# Mutating a nanobody against a thioesterase-like domain

The target is a bacterial protein containing a fluoroacetyl-CoA-specific thioesterase-like domain.

Target sequence: MSTTNRIAPGLEGRLERVVDDRLITMHVGGRGVFATPAMIGLMEGASHKSVEDLLPEGHTTVGYEVHVRHLAPAAPGSTIVVTSRLTDVKGNKLYFDVACHQGELLLGSGTHKRAIVPADF

The site spans a strand bearing L15 and R17, a loop from D20 to T25, a helical stretch from P37 to K49, and strand residues T60 to V62 and R114.

The binder is a nanobody, numbered sequentially rather than by an antibody scheme.

Starting sequence: QVQLVESGGGLVQPGGSLRLSCAASRSIADLLVVGWYRQAPGKERESVASHIIGSTASYADSVKGRFTISRDNAKNTVYLQMNSLKPEDTAVYYCTTLGLRDPDDSWGQGTQVTVSS

Every structure and binding effect here comes from computation, not experiment. Each variant mutates the template, the best binder so far, which initially has no reliably modelled position on the target.

## T96Q

T96 lies in CDR3, with no dependable contacts to inspect. Would the binder bind better or worse after T96Q?

Prediction: Worse, apparently. The glutamine variant also lacks a reliable pose, leaving the cause unknown. The template stays.

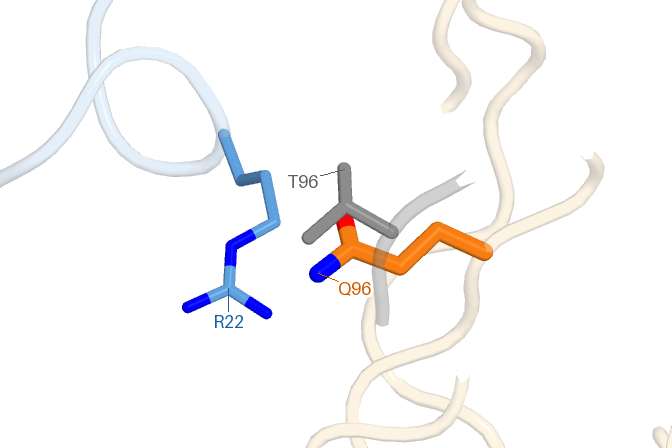
T96Q near target R22, with the old side chain gray, the new one orange and target residues blue. These views use one predicted model apiece and draw its polar contacts as dashes; some don't hold up in repeat predictions, and the text doesn't count them.

## I52V and S55G

Neither CDR2 residue has established contacts. Is trimming both side chains expected to increase affinity?

Prediction: No; a decrease is expected. Placement remains uncertain, and neither mutation can be blamed individually. Both are dropped.

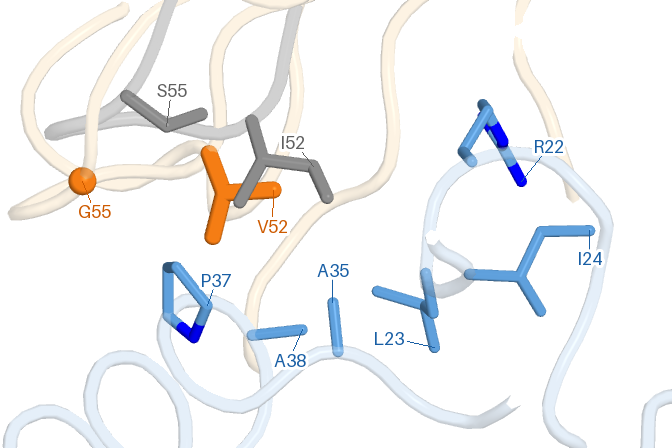
I52V and S55G with target R22, L23, I24, A35, P37 and A38.

## R101K and P103L

Both positions are in CDR3, their partners unknown. Would this variant hurt the binder's grip?

Prediction: No, it would improve it. A credible pose emerges. K101 rests against target H48 and hydrogen-bonds to T60 and the T61 backbone, despite the like charge of nearby R114. L103 nestles among target L15, L42, G45 and K49, its backbone hydrogen-bonding to R17.

Leucine plausibly fills a nonpolar patch while supplying the backbone NH that proline lacks, but the mutations share the credit. This variant becomes the template.

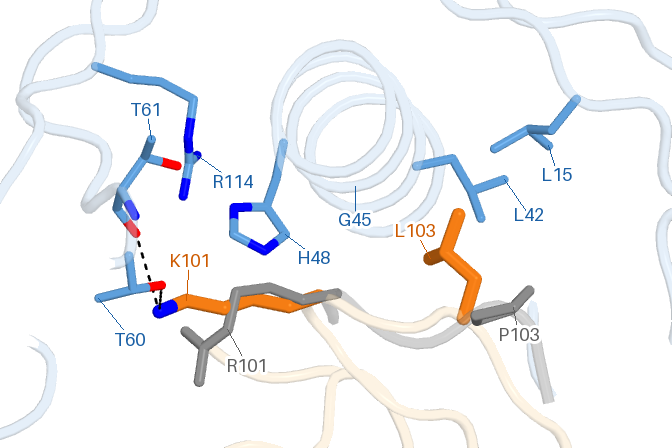
R101K and P103L, the old binder overlaid on the new pose, with target L15, L42, G45, H48, T60, T61 and R114.

## V33W

V33 in CDR1 lies against target R22. What is the effect of V33W on binding?

Prediction: Negative, strongly so. The binder no longer docks convincingly, probably because tryptophan is too bulky here. V33 stays.

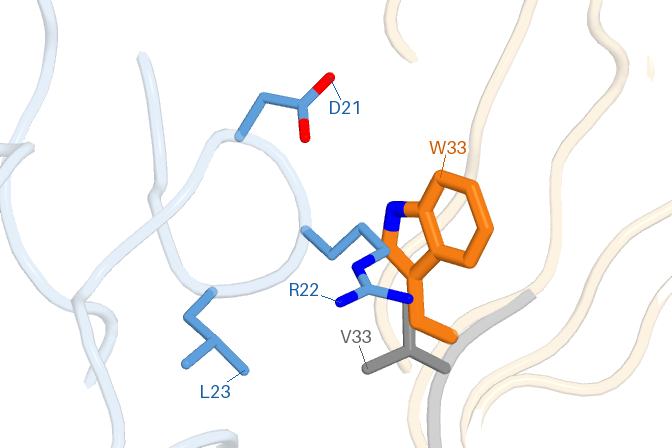
V33W with target D21, R22 and L23.

## T96D and D105N

In CDR3, T96 touches and hydrogen-bonds to target R22, while D105 forms salt bridges with target R17 and R22. How is binding affected by this pair?

Prediction: Very negatively. No trustworthy pose remains. Asparagine cannot form salt bridges, and an aspartate at 96 apparently does not compensate, though either mutation could be responsible. Both are discarded.

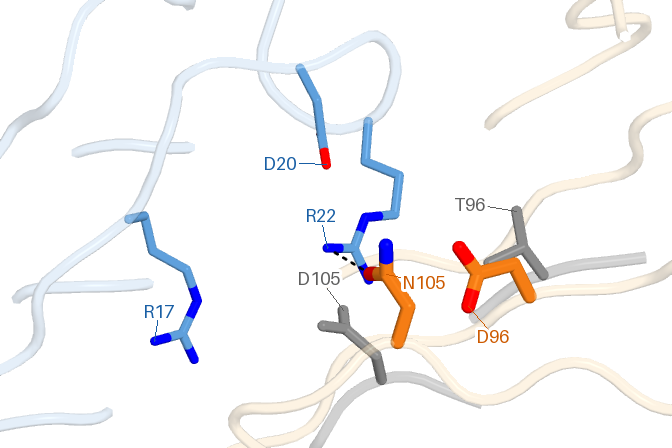
T96D and D105N with target R17, D20 and R22.

## T97V

T97 in CDR3 only grazes target R22. Does T97V hurt binding?

Prediction: Yes, it hurts. The V97 backbone hydrogen-bonds to target R22, and binder L32 gains contact with target L42. However, binder T96 loses its hold on R22, and K101 its bond to the target's T61 backbone. Removing the hydroxyl may shift the loop. T97 stays.

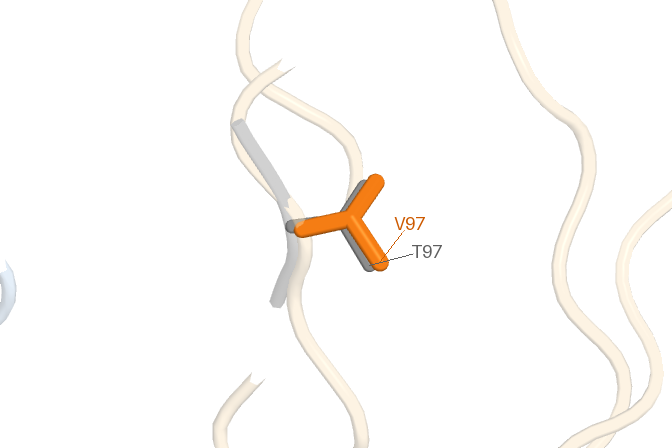
T97V, with no target residue close enough to draw.

## S58T

S58 in CDR2 brushes target I24, T25 and M26. Would binding be better or worse after S58T?

Prediction: Neither, it should be similar. Threonine settles against target M26, but this extra contact seems worth little. The template is unchanged.

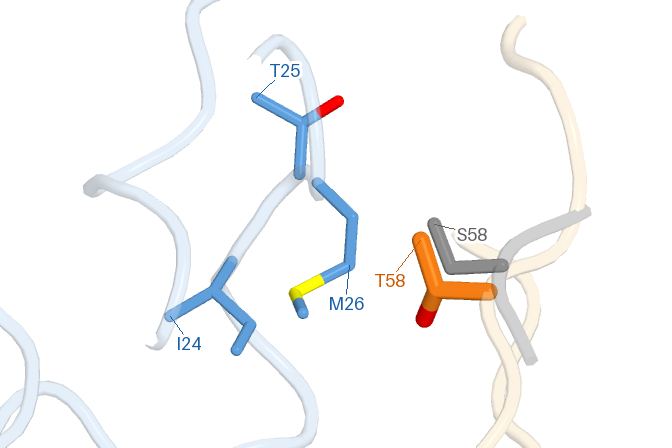
S58T with target I24, T25 and M26.

## T97N and L103D

In CDR3, T97 skims target R22, and L103 sits among target L15, L42, G45 and K49. Is this pair expected to increase affinity?

Prediction: No; a large decrease is expected. The pose becomes unreliable. Burying a charge in a largely nonpolar patch is a likely cause, although T97N may contribute. Neither is kept.

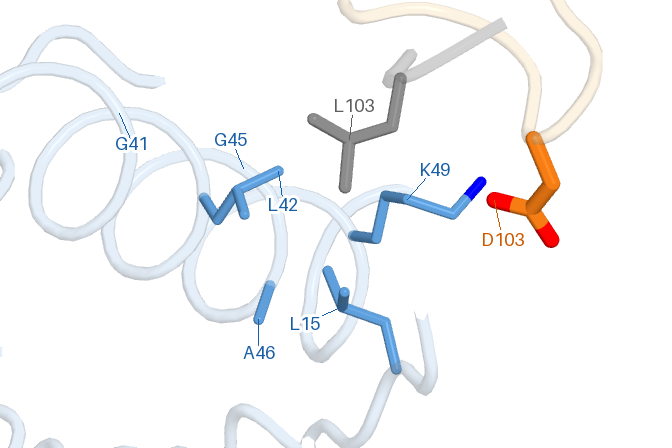
L103D, the variant overlaid on the earlier pose, with target L15, G41, L42, G45, A46 and K49.

## L103I

L103 occupies that same patch, its backbone bonded to target R17. Would its isomer isoleucine hurt the binder's grip?

Prediction: Yes, it would weaken binding. The model cannot place this variant with confidence. Isoleucine is similarly hydrophobic but branches nearer the backbone, suggesting that shape matters too. L103 stays.

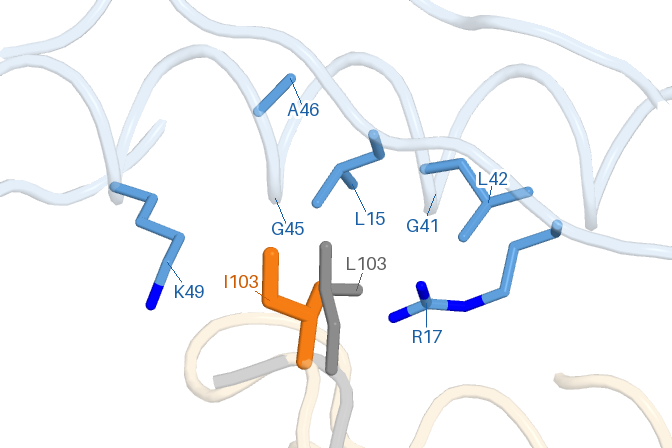
L103I with target L15, R17, G41, L42, G45, A46 and K49.

## L31F

L31 in CDR1 makes no consistent target contact. What is the effect of L31F on binding?

Prediction: Positive. Phenylalanine has no steady target partner either, so contacts do not explain the gain; it might support the loop's shape. F31 joins the template.

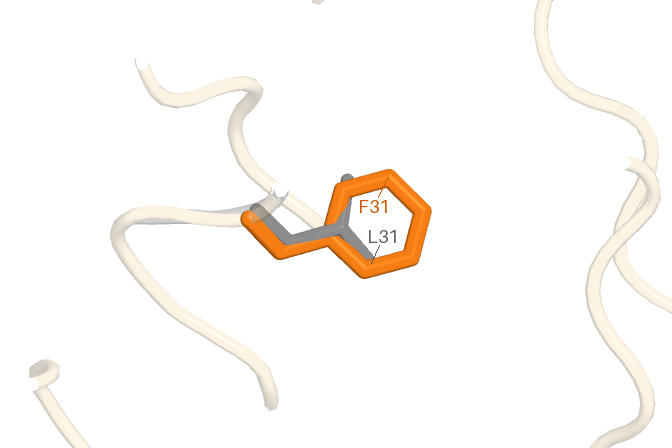
L31F, with no target residue within drawing range.

## D105T

In the current template, D105 of CDR3 forms a salt bridge with target R22. How is binding affected by D105T?

Prediction: Negatively, by a wide margin. Threonine touches R22 but offers no countercharge. Binder Y37 also loses contact with target R22, and binder L98 with target R17, so the salt bridge may organize its surroundings. D105 stays.

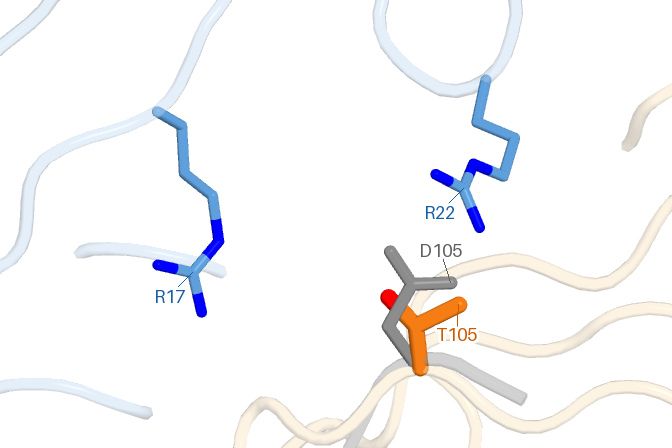
D105T with target R17 and R22.

## I53L

I53 in CDR2 just reaches target P37. Does I53L hurt binding?

Prediction: No, binding is essentially unchanged. Leucine makes the same glancing contact, where branching probably matters little. The template stands.

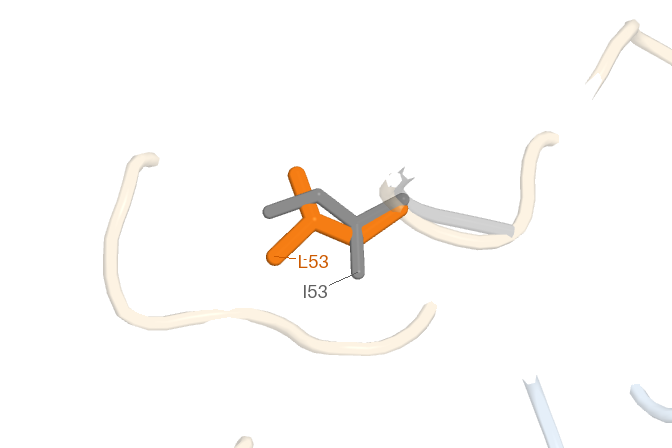
I53L, with no target residue near enough to show.

## L100A

L100 in CDR3 lightly touches target G41, E44 and G45. Would binding be better or worse after L100A?

Prediction: Better. Alanine still grazes target G41 and G45, but no longer E44. A smaller side chain may fit more easily against the helix and avoid crowding the glutamate. A100 is carried forward.

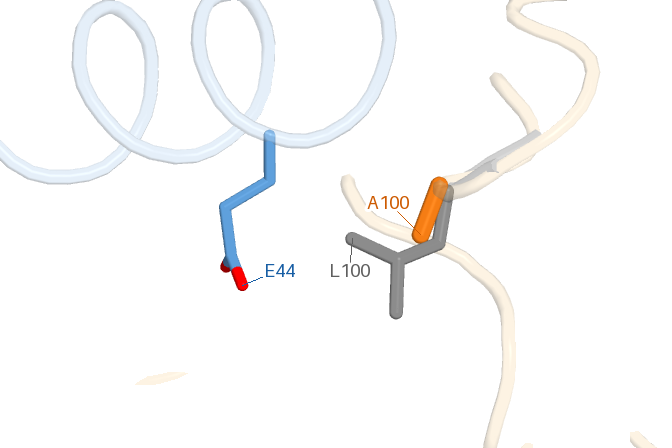
L100A with target E44.

## L32Y

L32 in CDR1 presses against target G41 and L42. Is L32Y expected to increase affinity?

Prediction: No; a steep decrease is expected. No dependable pose survives. Tyrosine's ring and hydroxyl are probably too large or polar for this spot on the helix. L32 stays.

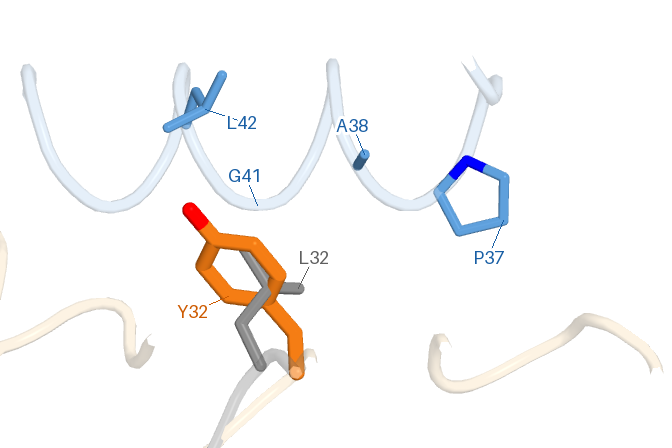
L32Y with target P37, A38, G41 and L42.

## I28V and I53R

I28 in CDR1 has no regular target contact, and I53 in CDR2 grazes target P37. Would this variant hurt the binder's grip?

Prediction: No, it would strengthen it. V28 still has no steady partner, while R53 brushes target P37 and E44. Attraction to the glutamate could help, but no salt bridge appears and neither mutation is tested alone. Both enter the template.

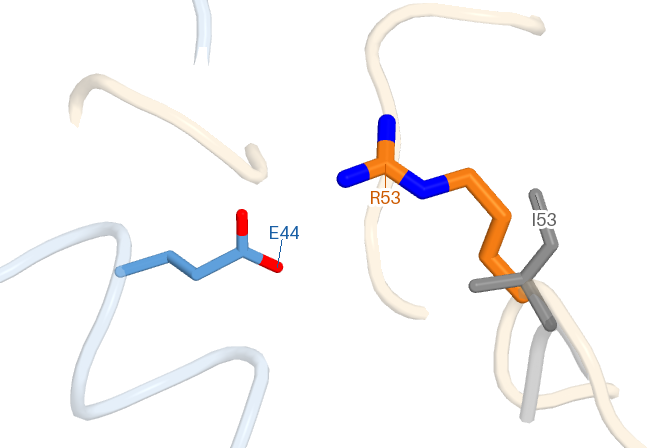
I53R with target E44.

## T56S and A57P

Neither CDR2 residue steadily touches the target. What is this pair's effect on binding?

Prediction: Neutral. The replacements make no lasting contact either, which probably explains the tolerance. Neither is adopted.

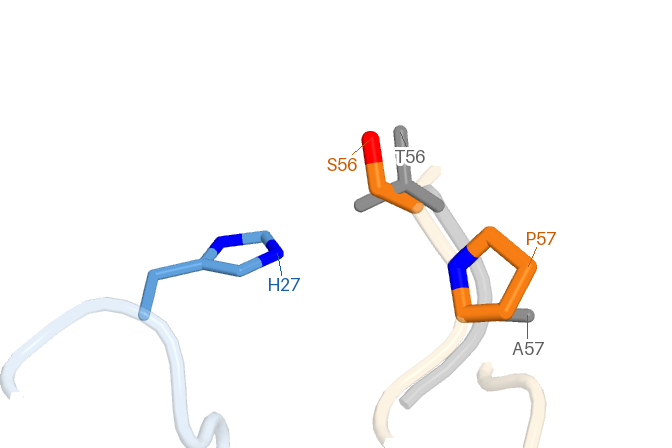
T56S and A57P with target H27.

## D105W

D105 in CDR3 now bridges to both target R17 and R22. How is binding affected by D105W?

Prediction: Very negatively. Tryptophan lies against R22, and binder L103 regains its backbone bond to R17, but the salt bridges vanish. Binder T96 and L98 also lose packing against target R22 and R17, respectively. As with threonine, contact seems a poor substitute for charge. D105 stays.

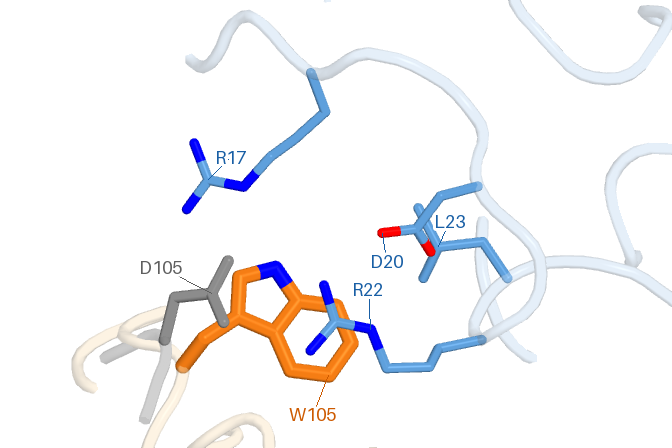
D105W with target R17, D20, R22 and L23.

## The resulting design

The best design carries I28V, L31F, I53R, L100A, R101K and P103L. It is predicted to bind far better than the start, with a confidently modelled interface.

Final sequence: QVQLVESGGGLVQPGGSLRLSCAASRSVADFLVVGWYRQAPGKERESVASHIRGSTASYADSVKGRFTISRDNAKNTVYLQMNSLKPEDTAVYYCTTLGAKDLDDSWGQGTQVTVSS

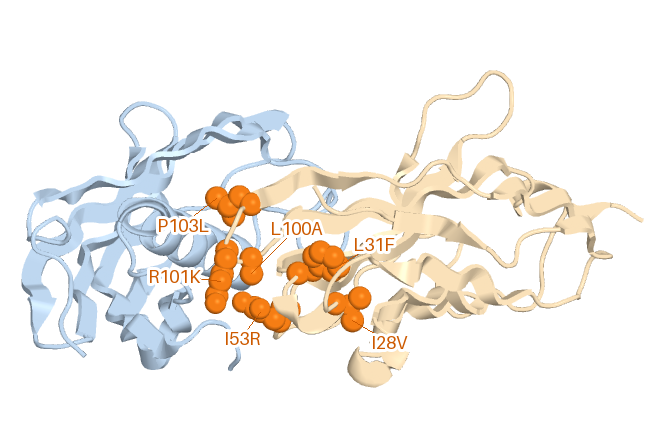
The final complex, target pale blue and binder pale orange, with side chains that differ from the start as orange spheres.

## What this target wants

At target R17 and R22, the predictions favor a negative charge, supplied by binder D105; every variant lacking it fares far worse. Binder V33, T96 and framework Y37 also surround R22, while L98 lies against R17.

Along the target helix, they favor nonpolar side chains of the appropriate shape: binder L103 against L15, G45 and K49, binder L32 against G41 and L42, and a small alanine at 100. Binder K101 adds hydrogen bonds to target T60 and T61, though its benefit is never separated from L103's. Binder I52 covers target L23, P37 and A38, and framework S47 meets target D21.

The predictions discourage large aromatics at binder positions 32 and 33, replacing L103 even with isoleucine, and disturbing T96 or T97. They tolerate the changes tried at 56 to 58, and favor phenylalanine at 31 for reasons the contacts do not reveal.